# Designing a minibinder against a SUF system Fe-S cluster assembly protein

The target is a bacterial protein of the SUF system, which assembles iron-sulfur clusters. The site considered here is made mostly of loops and includes the end of the chain. All structures and outcomes below are model predictions, and experiments might show something different.

Target sequence, possibly a single domain: MDGSEDNGNQKSTVPNHTQICDEPEATGNGNSNLRNDIIAALREVYDPEIPLNVYDLGLIYKISVRPNCDVSIDMTLTSPNCPVAGSLPGEVESAAQSVDGVGKVSVDLVWDPPWDMDRMGEAAKLQLGLL

Starting binder, 94 residues: PSVLERAEARLDRLVDAAVRRASPDDRRQARTLLTLFKRMLSAPYERAAAAGPHPRVVLEMKLRLPSGRAYRLTAIIDGDRPSAALRELPPHQQ

Backbone model:
Amino acid sequence: MDGSEDNGNQKSTVPNHTQICDEPEATGNGNSNLRNDIIAALREVYDPEIPLNVYDLGLIYKISVRPNCDVSIDMTLTSPNCPVAGSLPGEVESAAQSVDGVGKVSVDLVWDPPWDMDRMGEAAKLQLGLL
Amino acid sequence: PSVLERAEARLDRLVDAAVRRASPDDRRQARTLLTLFKRMLSAPYERAAAAGPHPRVVLEMKLRLPSGRAYRLTAIIDGDRPSAALRELPPHQQ
Repeated sequence: MDGSEDNGNQKSTVPNHTQICDEPEATGNGNSNLRNDIIAALREVYDPEIPLNVYDLGLIYKISVRPNCDVSIDMTLTSPNCPVAGSLPGEVESAAQSVDGVGKVSVDLVWDPPWDMDRMGEAAKLQLGLL
Repeated sequence: PSVLERAEARLDRLVDAAVRRASPDDRRQARTLLTLFKRMLSAPYERAAAAGPHPRVVLEMKLRLPSGRAYRLTAIIDGDRPSAALRELPPHQQ
């Protein structure tokens, strides 16, 4: 096992200046590493009936990363009467919280605008046969 | 059962009949798309029901299956009367 040789506990020692989570770069993609890690984690959370993750299904409306690394996520459900309405926000919160370097996570369930199929990406639509 | 539940039951029967002898991949995809369609039906219905005593909703979606077979699925709720239709489309159409 090579795990002990790794000394890969990067969470505890960051030699850079400060852990700045909302750092605007010249390109406007400045905090993309943490945001990308959150997106990857959200892609592991699946709808229990539709075989797509919540990010590719278009349920995540906004991911905001603050300078202190706190994260706010606005999400919706495919309908207000969805039988799984109570479980997905908690799964989204847990997935985002599992990302190294993330502070406090809050998830808000929003209903405006309502979800529709056009919120799915083209690859997801192709996989489901909507294109 | 509510009018929405009755609409959903009609959609189930139509899609199940259309794919009864289809490949396993087609059946799985049709069921996934049907689930999605039912979820899309509830929000327009609830808005229409909140707006007045006689809600009227029409929802339509194309379903394209892995085999290349395609359908137009339609649901109509007119007050307390649901209806549904499923029409096979030519495989090459836009």

The model cannot confidently place the starting binder on the target. Each candidate mutates the best design so far and is compared with it.

## The binder's second helix and first strand

Q: What is the expected binding outcome of Arg39Leu, in the second helix?

A: Probably diminished binding, so Arg39 stays. A positive charge gives way to a hydrophobic side chain, but neither design docks reliably, so contacts offer no explanation.

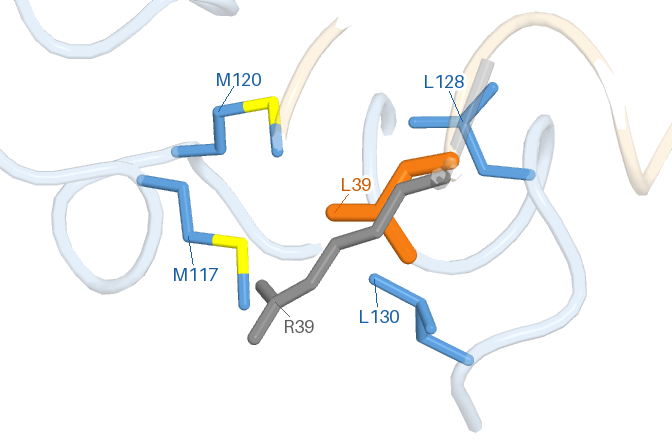
Arg39Leu near target Met117, Met120, Leu128 and Leu130, with the old binder overlaid on the new pose (old side chain gray, new orange, target blue). In every panel, a dashed line is a polar contact in that particular model; the text counts only contacts that most of the models share.

Q: True or false: Glu46His, further along that helix, strengthens predicted binding.

A: False; predicted binding is essentially unchanged. Removing this negative charge leaves the pose uncertain, and Glu46 stays.

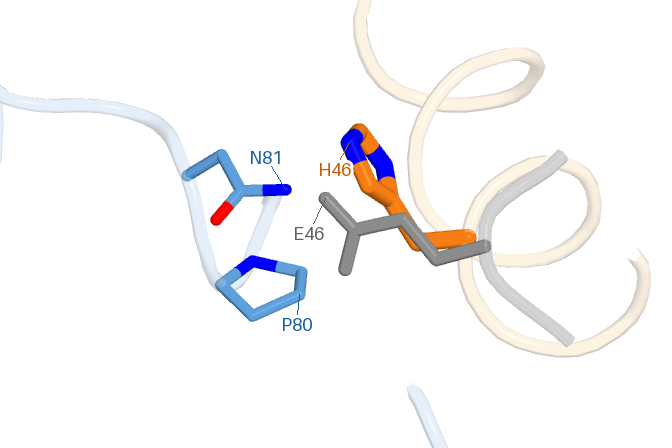
Glu46His beside target Pro80 and Asn81.

Q: Is the Met61Glu variant, altered in the first strand, predicted to bind worse?

A: No, about equally. The pose is unsettled with either the hydrophobic or the acidic residue, and Met61 remains.

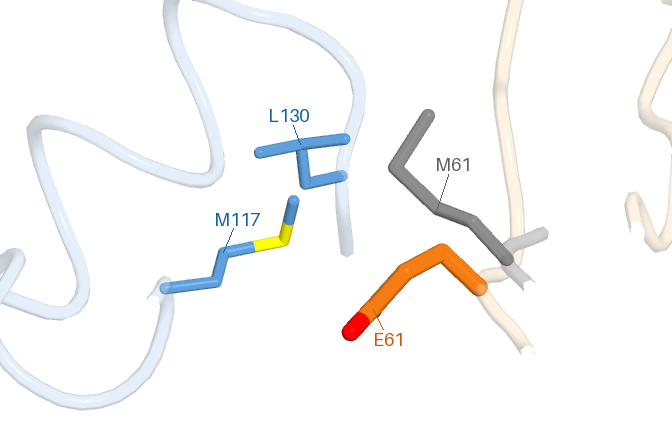
Met61Glu beside target Met117 and Leu130.

Q: If Ser42Asp went into the second helix, would the modelled complex be more or less stable?

A: About equally stable. Where the serine had no reliable placement, aspartate hydrogen-bonds to target Ser79 and Asn81 and rests against the latter. These contacts bring no computed gain, and the mutation is dropped.

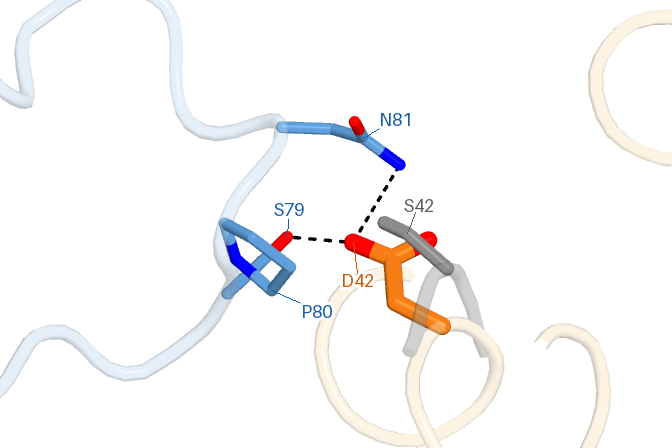
Ser42Asp with target Ser79, Pro80 and Asn81.

Q: What is the expected binding outcome of Glu46Gln in the helix together with Leu63Phe in the strand?

A: Probably greatly improved binding. The binder now takes a defined pose, with Gln46 hydrogen-bonding to target Asn81 and Phe63 lying against target Leu130. A neutral amide suits a polar partner and an aromatic ring suits a leucine, though neither mutation can be credited alone. Both are carried forward.

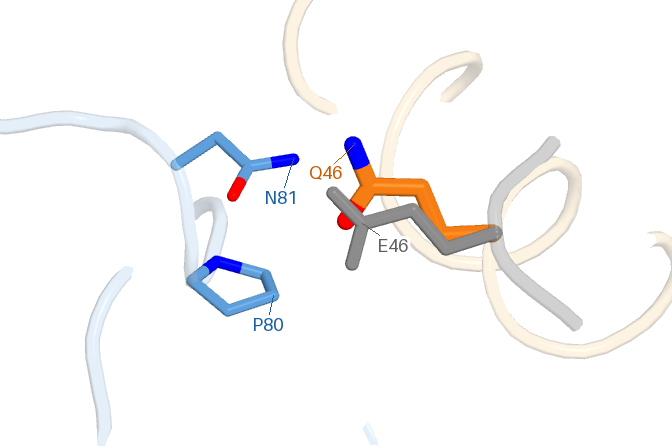
Glu46Gln beside target Pro80 and Asn81.

## Around the target's tail and loops

Q: True or false: Gln29Arg, early in the second helix, strengthens predicted binding.

A: False; predicted binding is essentially unchanged. Glutamine hydrogen-bonds to the backbone of target Gln127 and Leu128 and leans on Leu128. Arginine gives up the bond to Leu128 but reaches target Gly129, seemingly an even trade. Gln29 stays.

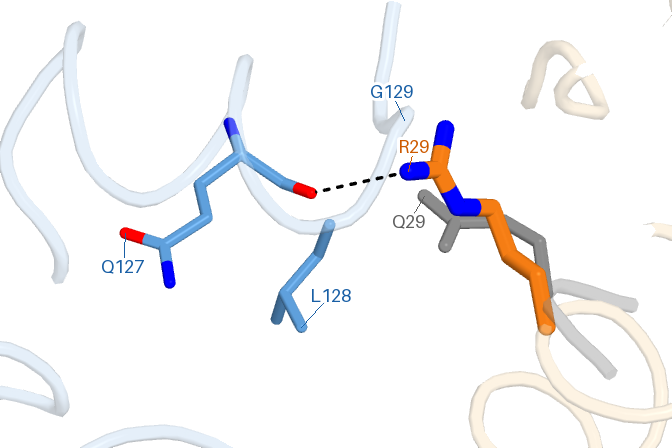
Gln29Arg with target Gln127, Leu128 and Gly129.

Q: Is the Arg64Thr variant, altered in the strand, predicted to bind worse?

A: Yes, much worse. The backbone hydrogen bond to target Gly129 survives, but the short threonine loses arginine's packing against target Leu131. Binder Lys62 also loses its backbone bond and packing with Leu131, while binder Gln46 gains contact with target Asn81. A long side chain here may help hold the target's tail, so Arg64 stays.

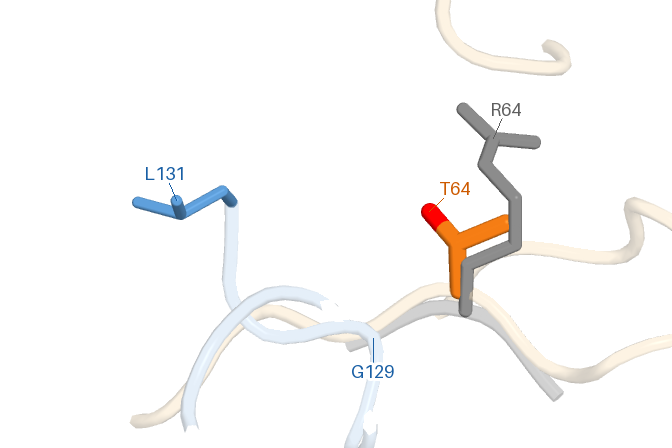
Arg64Thr with target Gly129 and Leu131.

Q: If Thr32Ile went into the second helix, would the modelled complex be more or less stable?

A: About equally stable. Both residues sit against target Ile50 and Pro51. Any benefit from the more hydrophobic isoleucine may be offset as binder Gln29 loses its bond to target Gln127 and its packing on Leu128. Thr32 is kept.

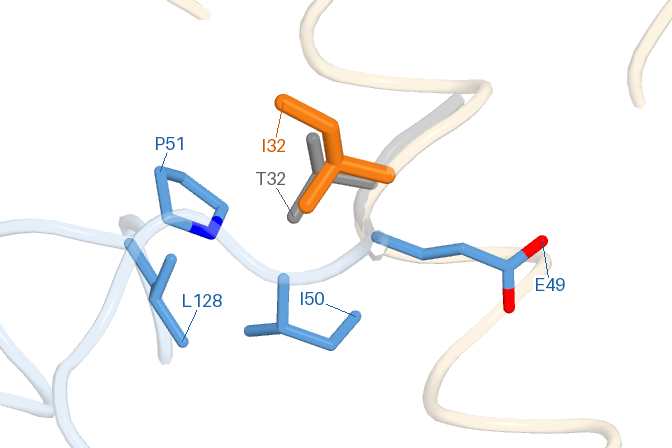
Thr32Ile with target Glu49, Ile50, Pro51 and Leu128.

Q: What is the expected binding outcome of Met61Ala with Phe63His, both in the strand?

A: Probably greatly diminished binding. Met61 had covered target Met117 and Leu130, and Phe63 had touched Leu130. With one residue shortened and the other more polar, the model no longer settles on a pose. Lost hydrophobic packing is a likely cause, though the blame cannot be divided. Both mutations are discarded.

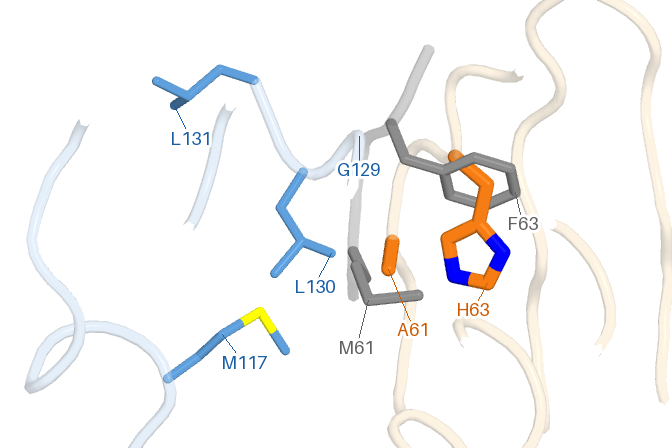
Met61Ala and Phe63His with target Met117, Gly129, Leu130 and Leu131.

Q: True or false: Gln46Arg in the helix, with Glu60Ala in the strand, strengthens predicted binding.

A: False; predicted binding gets weaker. Arg46 only grazes target Asn81, where glutamine made a hydrogen bond. Position 60 hardly reaches target Met117 either way. The missing bond may be responsible, but the mutations are not separated, and neither is kept.

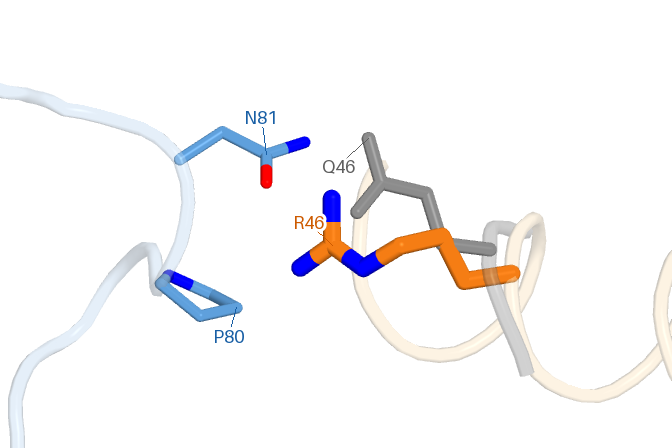
Gln46Arg beside target Pro80 and Asn81.

## The hydrophobic patch around target Trp115 and Leu128

Q: Is the Leu36Ile variant, altered midway along the second helix, predicted to bind worse?

A: Yes, much worse. Isoleucine still meets target Ile50 and Trp115, as leucine does, but binder Thr32 loses touch with Ile50. Branching close to the backbone may disturb the fit, although the contacts change little for so large a drop. Leu36 stays.

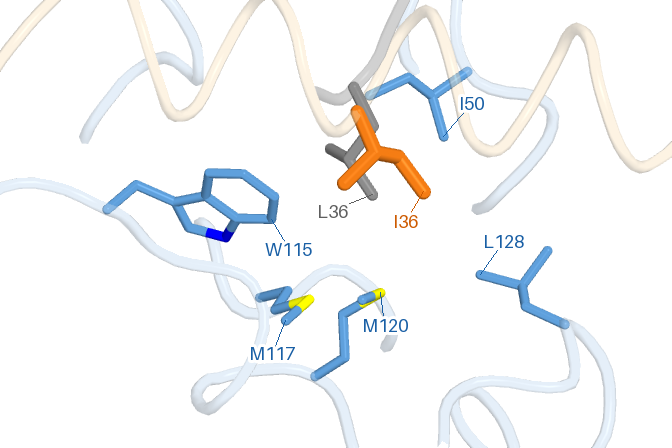
Leu36Ile among target Ile50, Trp115, Met117, Met120 and Leu128.

Q: If Leu36Phe went into the binder, would the modelled complex be more or less stable?

A: Much less stable. The ring keeps target Ile50 and Trp115 and adds Met117, Met120 and Leu128. However, binder Gln29 loses its bond to target Gln127 and its packing on Leu128, and binder Leu33 leaves target Leu130. The extra bulk may push the target's tail away. Leucine is retained, and shape seems to matter here as well as hydrophobicity.

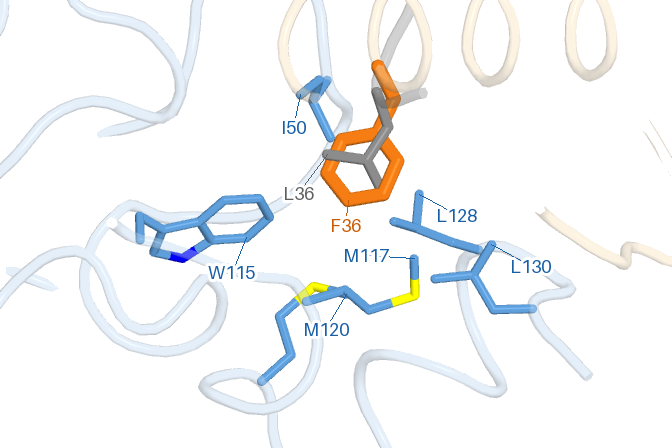
Leu36Phe among target Ile50, Trp115, Met117, Met120, Leu128 and Leu130.

Q: What is the expected binding outcome of Met40Tyr in the helix with Arg64Gln in the strand?

A: Probably diminished binding. Tyrosine keeps methionine's contact with target Met117 but exchanges Trp115 for Asp116, while binder Leu36 gains target Met120. Gln64 preserves arginine's backbone bond to target Gly129 and its packing on Leu131. Losing the tryptophan contact is a plausible cause, but either mutation could contribute. Both are dropped.

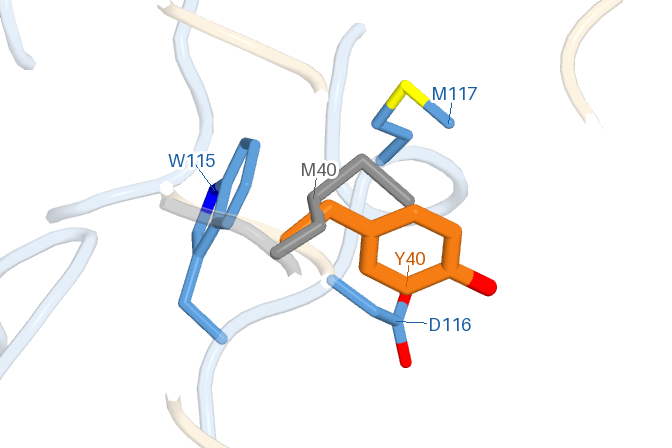
Met40Tyr with target Trp115, Asp116 and Met117.

Q: True or false: Leu33Met, in the second helix, strengthens predicted binding.

A: False; predicted binding gets weaker. Both side chains touch target Leu128 and Leu130, and binder Leu36 gains Leu130. Yet binder Gln29 loses its bond to target Gln127 and its packing on Leu128. The more flexible methionine may seat the tail less well, so Leu33 remains.

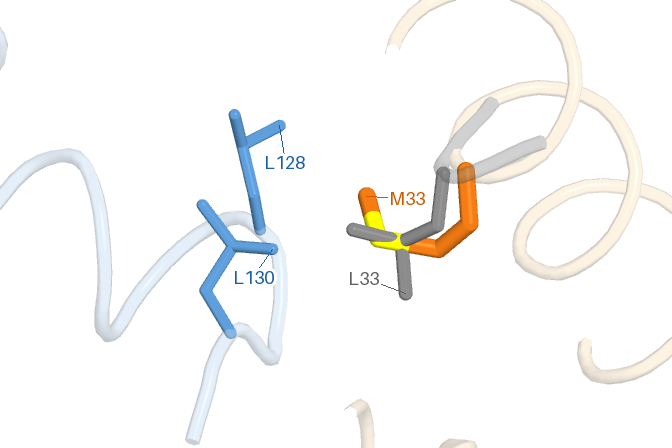
Leu33Met against target Leu128 and Leu130.

## The strand and the ends of the second helix

Q: Is the Lys62Leu variant, altered in the strand, predicted to bind worse?

A: Yes, worse. Both residues pack against target Leu131 and share a backbone hydrogen bond with it, so the contacts do not explain the loss. Lysine's charge might suit the carboxylate at the end of the target chain. Lys62 is kept.

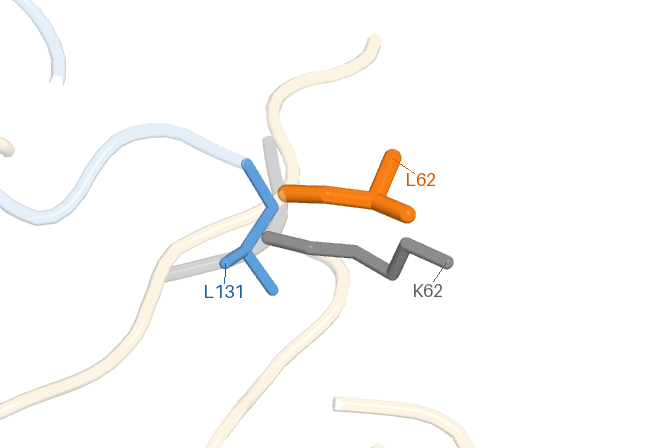
Lys62Leu beside target Leu131.

Q: If Pro44Ala went into the second helix, would the modelled complex be more or less stable?

A: More stable. Neither residue makes lasting contact with the target, so the effect is presumably indirect. Alanine restores the backbone hydrogen-bond donor that proline lacks and may steady the helix. The mutation joins the best design so far.

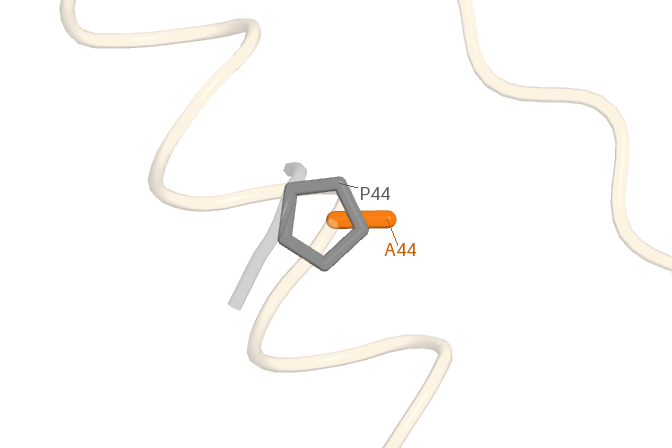
Pro44Ala, with no target residue near enough to draw.

Q: What is the expected binding outcome of Gln29Arg, now that Ala44 is present?

A: Probably improved binding, so it is carried forward. As before, arginine keeps the bond to the backbone of target Gln127, gives up the one to Leu128, and lies against Leu128 and Gly129. This time binder Leu36 also gains target Thr78. Since the same mutation was neutral alongside Pro44, its value appears to depend on the rest of the helix.

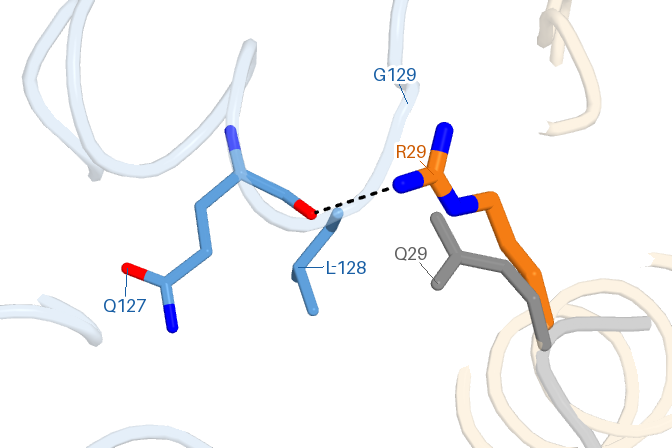
Gln29Arg with target Gln127, Leu128 and Gly129.

## What this target asks of a binder

The best design overall carries Gln29Arg, Pro44Ala, Glu46Gln and Leu63Phe. It has a confidently modelled interface and is predicted to bind far better than the starting binder.

Final sequence: PSVLERAEARLDRLVDAAVRRASPDDRRRARTLLTLFKRMLSAAYQRAAAAGPHPRVVLEMKFRLPSGRAYRLTAIIDGDRPSAALRELPPHQQ

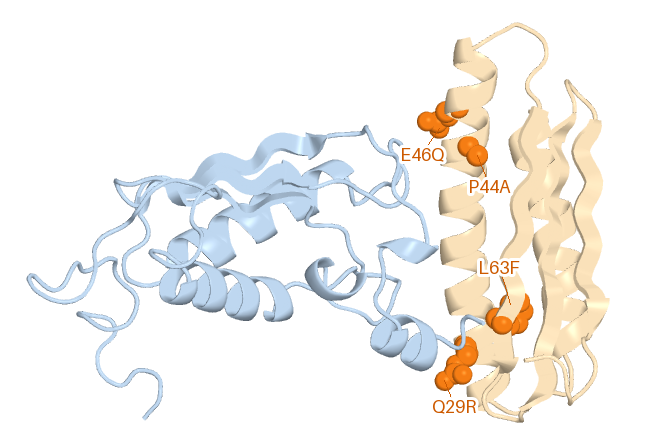
The final complex, with the target pale blue, the binder pale orange and side chains that differ from the start as orange spheres.

The predictions favor a hydrophobic center of closely fitted side chains. Binder Leu33 meets target Leu128 and Leu130, Leu36 meets Thr78 and Trp115, Met40 meets Trp115 and Met117, and Met61 meets Met117 and Leu130. Binder Thr32 and Thr35 cover the loop around target Ile50.

Around that center, they favor polar partners. Binder Arg39 forms salt bridges with target Asp47 and Glu49 and a hydrogen bond with Thr78, while Gln46, introduced together with Phe63, bonds to target Asn81. The target's tail is held by binder Arg29 and by the backbones of Lys62 and Arg64, whose long side chains lie against target Leu131. Alanine is preferred to proline at binder position 44.

The predictions argue against isoleucine or phenylalanine at binder position 36, methionine at 33, leucine at 39 or 62, and threonine at 64, as well as against stripping hydrophobic surface from 61 and 63 together. Extra contacts at one position are a poor guide when neighboring residues lose their hold on the target's tail.